# Substitutions in a minibinder against a PPOX class F420-dependent oxidoreductase

Our target was a PPOX class F420-dependent oxidoreductase from Actinomycetota.

Target sequence: MAISDDARTLLEQPLFASLATIGPDGHPQVTVVWLHVEGDHVVFNTAEGRAKHRNMAADPRVTILLLDPANGYRYAELRGTVAMTTEGGDAGIDALAQKYLGTDYPFQRDGEVRVQCLMSIDSEHWMG

Starting binder sequence: GKIYNYEEFVELVEKEFGSKAEKAIRILLRPFVKMTRGPGVKAEDVEFTEKDYDSFMRFIEDSM

Here is the predicted structure of the unmutated complex.
Amino acid sequence: MAISDDARTLLEQPLFASLATIGPDGHPQVTVVWLHVEGDHVVFNTAEGRAKHRNMAADPRVTILLLDPANGYRYAELRGTVAMTTEGGDAGIDALAQKYLGTDYPFQRDGEVRVQCLMSIDSEHWMG
Amino acid sequence: GKIYNYEEFVELVEKEFGSKAEKAIRILLRPFVKMTRGPGVKAEDVEFTEKDYDSFMRFIEDSM
């Protein structure tokens, strides 16, 4: 589905968003991620071997909480599924680092494989 | 344990990632200190410990 104008406004900011993935035995795991928007996809990046990478490989359903930093009573829940690729992974983390840090990503370790994550939105739910 | 002032701590983290990371380390230390010490605390005034180093390294990894 298309991303609403309100969600796009939050997603264009350098927010630290909460990403929920489905872990082993169905237990959710929540971590912080950097985000941006490409078309109707929410885009983030991880590395091979991270728990969230393994979780999304096993079950691609994810939920993202977008909390308005100016108003803790205003937030959106985005639900969807993630397609992952290593193609463009380094360029992807550099683009996110430019948005959040103003530089290319300087923390990549030797042998680390970056994974671009494209989230398609199934539902959007606002509170406040 | 060992205590580091702000510039010493930046240098310690920089050893792991190289000089190209200095600006990013300084930027990320602001939210890190706000989270671990409180919203009114300036990173430049903090006495950092080895536990802070371990926590900051996780903070960098968990955000990416």

Every structure and binding outcome you will meet here is a computational prediction, not a measurement.

## M64S

If tested, M64S should come out ahead of the starting design. Methionine, at the binder's C-terminus, had rested against target W34 and Y105 and made a backbone hydrogen bond to target R50. Serine kept all of that, adding a hydrogen bond to target Y105 and a backbone hydrogen bond to target R114. Nearby, binder F59, E61 and D62 gained contacts with target F16, R50 and K52, respectively. A small polar side chain probably let this end of the chain settle closer. This mutant became the template, our best design so far and the basis for comparison.

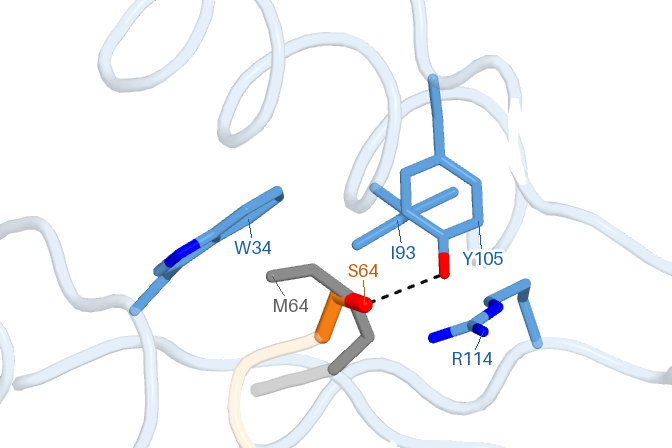
M64S beside target W34, I93, Y105 and R114, with the old side chain gray, the new one orange and target residues blue. The close-ups each come from a single predicted structure, whose polar contacts are dashed; some don't hold up in repeat predictions, and the text doesn't count them.

## E14A

Binding-wise, the E14A mutant was predicted to be essentially unchanged. Position 14, in the binder's first helix, had no lasting contact with the target as either glutamate or alanine, so its charge was apparently dispensable. The template stayed as it was.

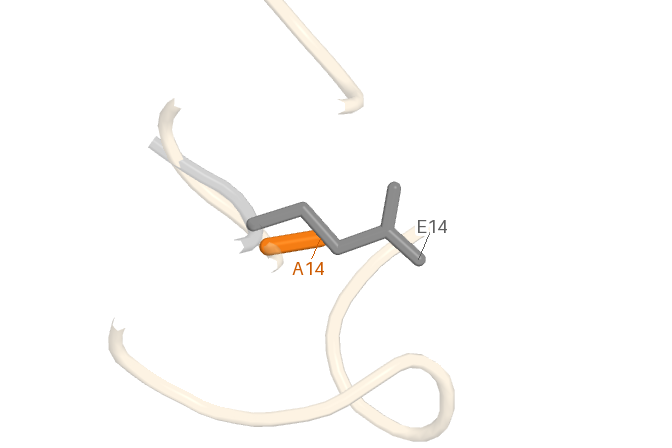
E14A, with no target residue near enough to be drawn.

## L28D

When introduced into the template, L28D was predicted to impair binding severely. Leucine in the binder's second helix had nestled against target L101 and F107; with aspartate, the model could no longer place the binder reliably. We therefore had no new contacts to read, but a carboxylate would plausibly be costly to bury against those nonpolar side chains. Leucine stayed.

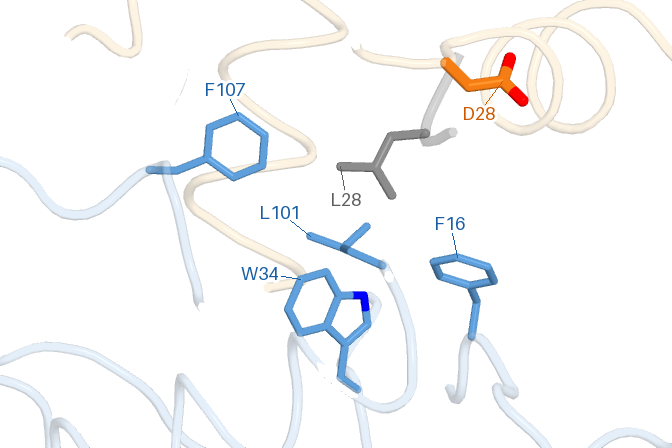
L28D laid onto the earlier design's pose, with target F16, W34, L101 and F107.

## L28I

With L28I in place, the binder was expected to bind far less readily. Again, leucine's contacts with target L101 and F107 gave way to an uncertain binding arrangement. Now, isoleucine is just as large and similarly hydrophobic, so charge could not be the whole story at this position. It branches closer to the backbone, and the site seemed to need leucine's shape as well as its nonpolar character. We kept the template.

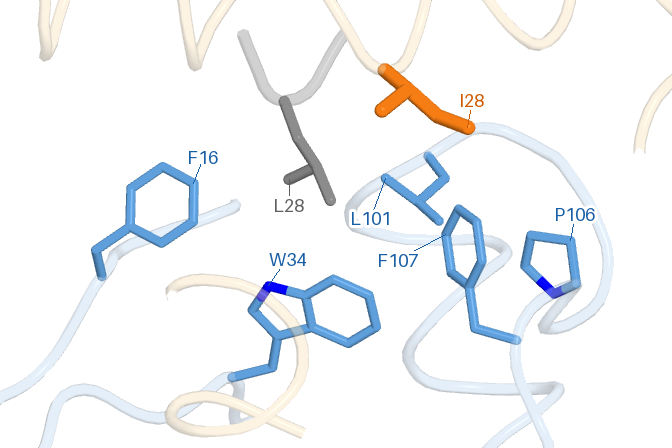
L28I with target F16, W34, L101, P106 and F107.

## S64V

In a test, S64V should fall far behind the template. Valine still touched target W34 and Y105 and kept the backbone hydrogen bond to R50, but serine's bonds to target Y105 and R114 were gone. Binder P31 and F59 also left target F16, and binder E61 lost its salt bridge to target R50. Valine has no hydroxyl, and its branched shape may have unsettled the terminus. Serine was retained.

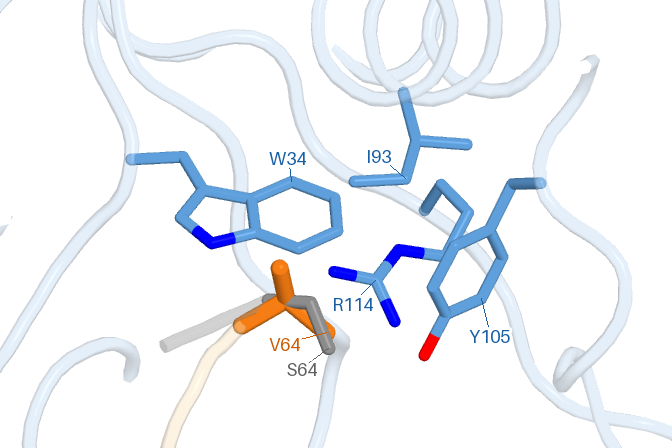
S64V with target W34, I93, Y105 and R114.

## A24S+I25V

As for binding, the A24S+I25V mutant was predicted to be greatly impaired. Both substitutions lay in the binder's second helix. Alanine at 24 had touched target L101, P106 and F107, whereas serine reached only P106 and F107. Valine at 25 still met target F107, though with less bulk than isoleucine. Farther off, binder P31 and F59 lost target F16, and binder D62 lost its backbone hydrogen bond to target K52. The binder may have shifted as a whole, but we could not assign that to either substitution. Neither was kept from this mutant.

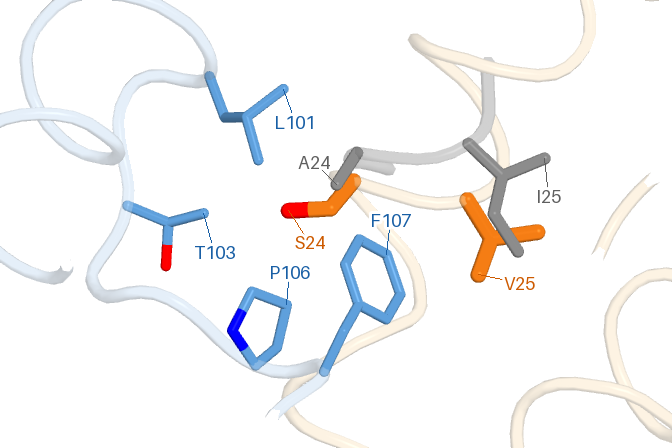
A24S+I25V with target L101, T103, P106 and F107.

## A24S+K51R

Introduced together, A24S+K51R were predicted to improve binding. This time serine at 24 held on to target L101 and F107 and gave up P106. Position 51, in the binder's third helix, made no persistent target contact as lysine or arginine. Elsewhere, binder F59 gained target V32, and binder S63 gained target F16.

So serine at 24 had appeared in both a losing and a winning pair. That cast suspicion on I25V, but none of these substitutions had been tried alone, and the local contacts did not explain the gain. Both A24S and K51R joined M64S in the template.

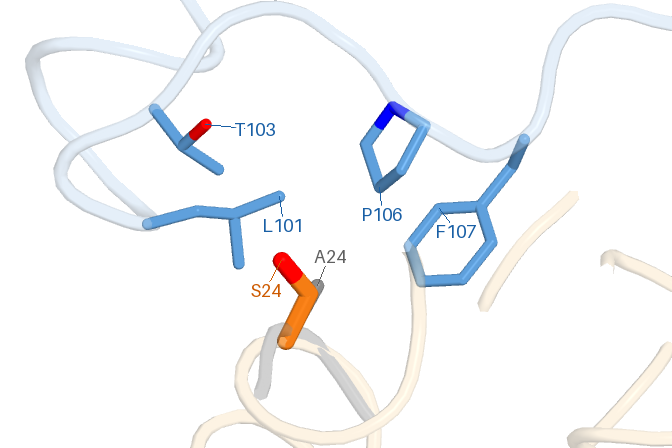
A24S with target L101, T103, P106 and F107.

## A21E

Carrying A21E, the binder was expected to engage the target much less readily. Alanine in the second helix had sat against target P106 and F107, and glutamate kept only P106. Binder F17 also lost target R109, binder K20 lost target P106, and binder S63 lost target W34. A long, charged side chain probably pushed away the target loop that a methyl group had accommodated. Alanine stayed.

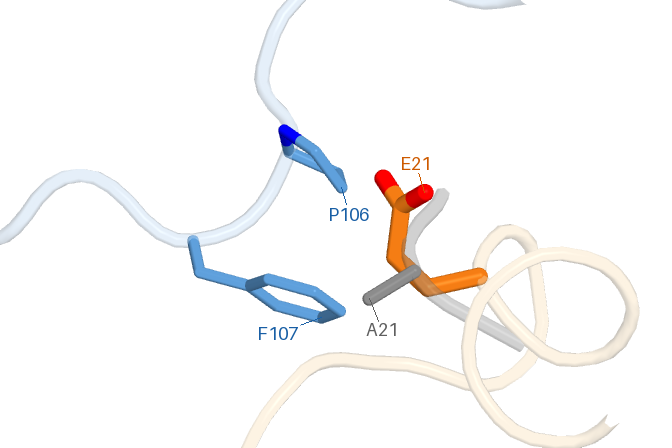
A21E with target P106 and F107.

## I60Y

Put to the test, I60Y should trail the template by a wide margin. Isoleucine had reached from the binder's third helix to target F107, and with tyrosine no dependable complex emerged. You might like the idea of pairing aromatic rings, but binder residues from every helix already surrounded F107. There was probably no room for a larger side chain with a polar tip. The substitution was dropped.

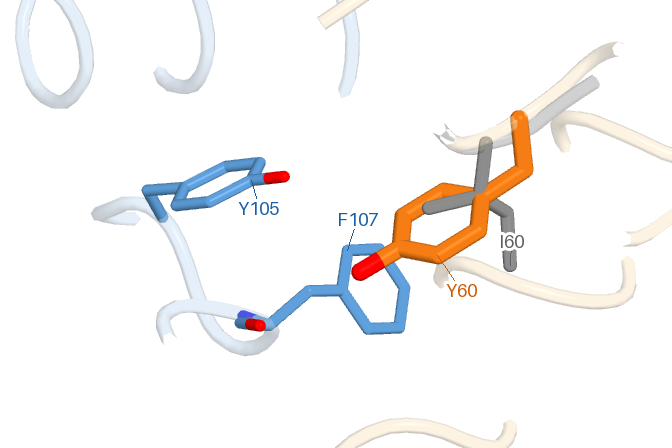
I60Y with target Y105 and F107.

## F17A

In binding terms, the F17A mutant was predicted to be impaired, though less drastically. Phenylalanine in the binder's first helix had touched both F107 and R109 of the target; alanine reached only F107. An aromatic ring can lie against an arginine side chain, and losing that surface likely accounted for the setback. We kept phenylalanine.

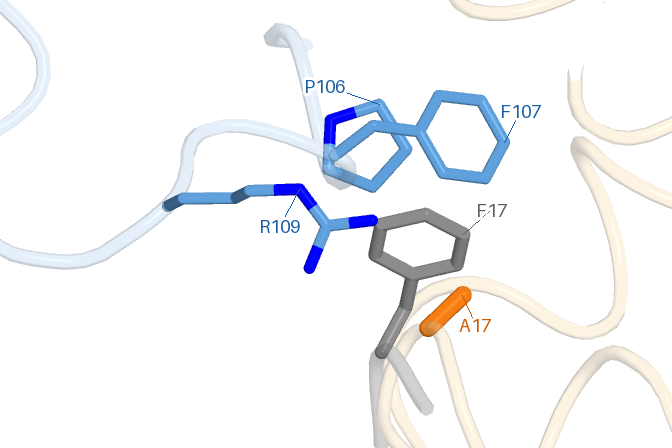
F17A with target P106, F107 and R109.

## F59N

Once in the template, F59N was predicted to weaken binding sharply. Phenylalanine in the binder's third helix had covered target F16 and V32, while asparagine held no stable contact. Binder L28 lost target W34, and binder S63 lost target F16. S63 did gain a backbone-to-backbone hydrogen bond with target V32, but that apparently could not replace the nonpolar contacts. The template stood.

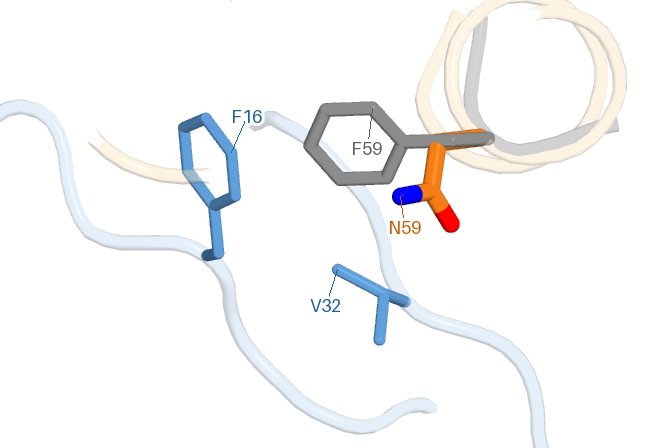
F59N with target F16 and V32.

## S63V

With S63V, the binder was expected to bind the target more readily. Serine, at the end of the third helix, had touched target F16 and W34 and shared a backbone-to-backbone hydrogen bond with W34. Valine preserved these and also reached target V32, probably filling the nonpolar patch more fully.

Notice that the same swap had fared badly one residue along. At 64, replacing serine had cost hydrogen bonds; here the bond belonged to the main chain and survived. S63V entered the template.

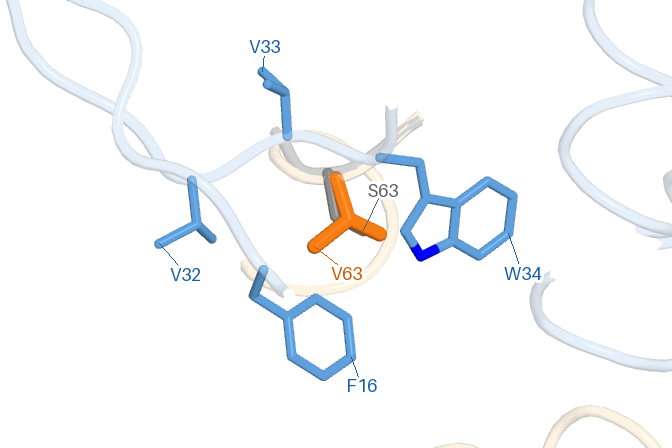
S63V with target F16, V32, V33 and W34.

## E7D

If tested, E7D should come out about level with the template. Neither glutamate nor aspartate at this spot in the binder's first helix settled against the target, and shortening the side chain preserved its charge. We did not carry it forward.

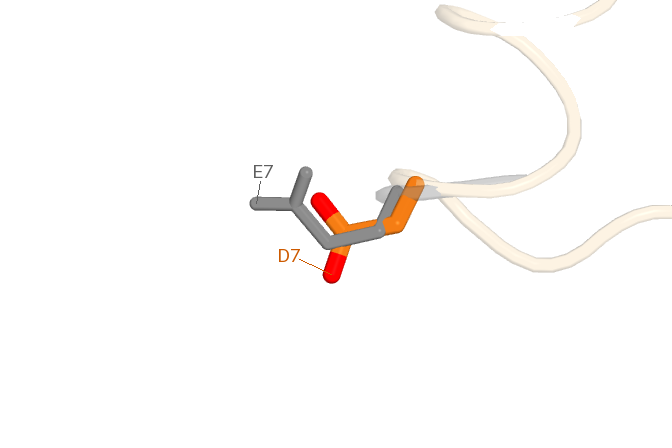
E7D, with no target residue close enough to appear.

## V46T

Binding-wise, the V46T mutant was modelled as much the same. Threonine put a hydroxyl in place of a methyl group in a binder loop, where neither residue made regular contact with the target. The template kept valine.

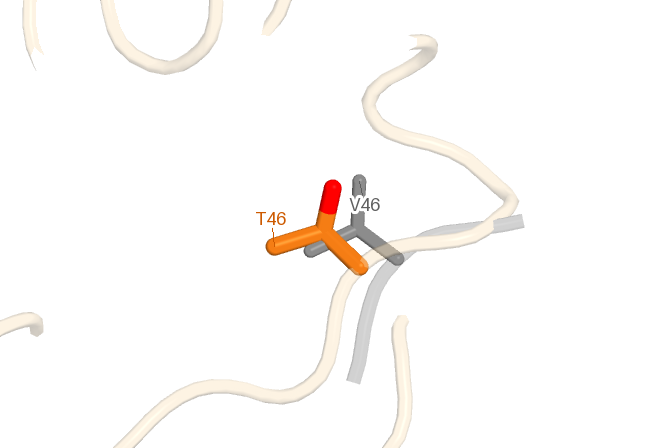
V46T, with no target residue within drawing range.

## V63S+S64H

When introduced into this binder, V63S+S64H were predicted to impair binding heavily. Serine at 63 touched only target V32, losing F16, W34 and the main-chain bond to W34. Histidine at 64 kept the contacts with target W34 and Y105 and the hydrogen bonds to Y105 and R114, but lost the backbone bond to R50. Binder L28, F59 and D62 also parted from target W34, V32 and T31, respectively.

We already knew that serine at 63 was the less favored choice. Yet it had previously held on to W34, so the bulkier histidine may have displaced the tail as well. Their shares could not be separated, and neither was kept.

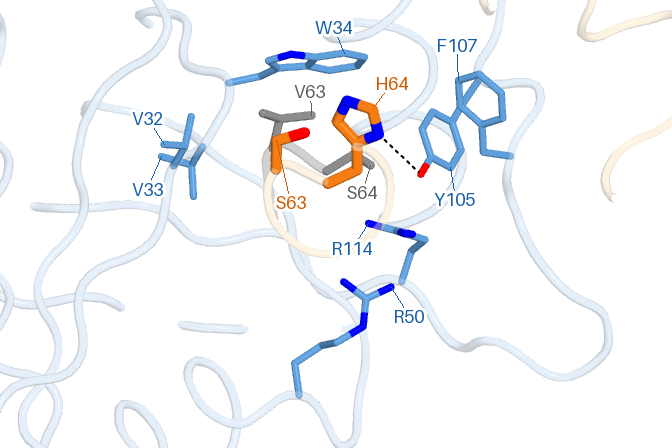
V63S+S64H with target V32, V33, W34, R50, Y105, F107 and R114.

## K20R

Given K20R, the binder was expected to bind about as before. Lysine in the second helix had leaned on target P106, whereas arginine only grazed target Y105 and P106. Both are long and positively charged, and this contact seemed to matter little. Lysine stayed.

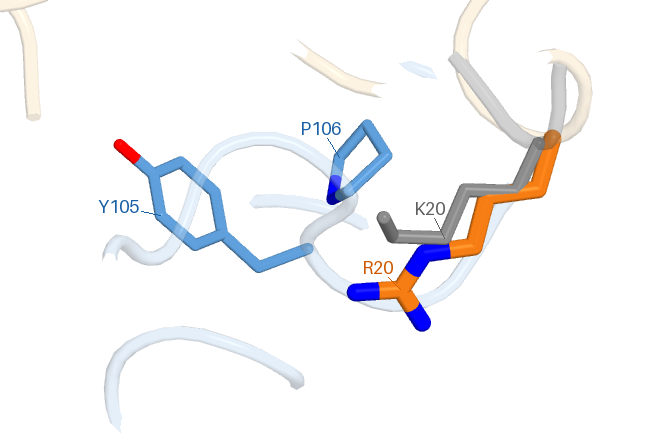
K20R with target Y105 and P106.

## What the predictions favored

The best design combined A24S, K51R, S63V and M64S. It was predicted to bind far better than the starting design, with a confidently modelled interface.

Final binder sequence: GKIYNYEEFVELVEKEFGSKAEKSIRILLRPFVKMTRGPGVKAEDVEFTERDYDSFMRFIEDVS

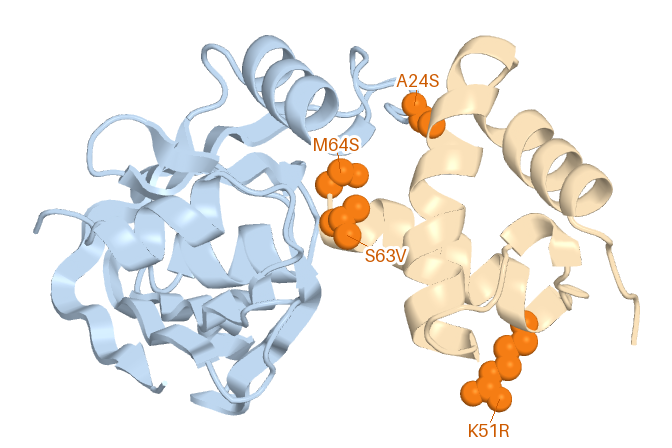
The whole final complex, with the target pale blue, the binder pale orange and side chains that differ from the start as orange spheres.

So what did this target want? Around target L101, P106 and F107, the predictions favored closely fitted, mostly nonpolar binder residues: alanine at 21, leucine at 28, isoleucine at 60 and probably isoleucine at 25, with phenylalanine at 17 also reaching target R109. Serine was accommodated at 24. Over target F16, V32 and W34, they favored phenylalanine at 59 and valine at 63, whose backbone bonded to W34. At 64 they favored a small polar serine, within a network of bonds to target R50, Y105 and R114.

The substitutions tried at binder positions 7, 14, 20 and 46 made little difference. What the predictions advised against was charge at 21 or 28, a large ring at 60, removal of the rings at 17 or 59, and even modest-looking swaps where the fit seemed tight, such as isoleucine at 28 or valine at 64.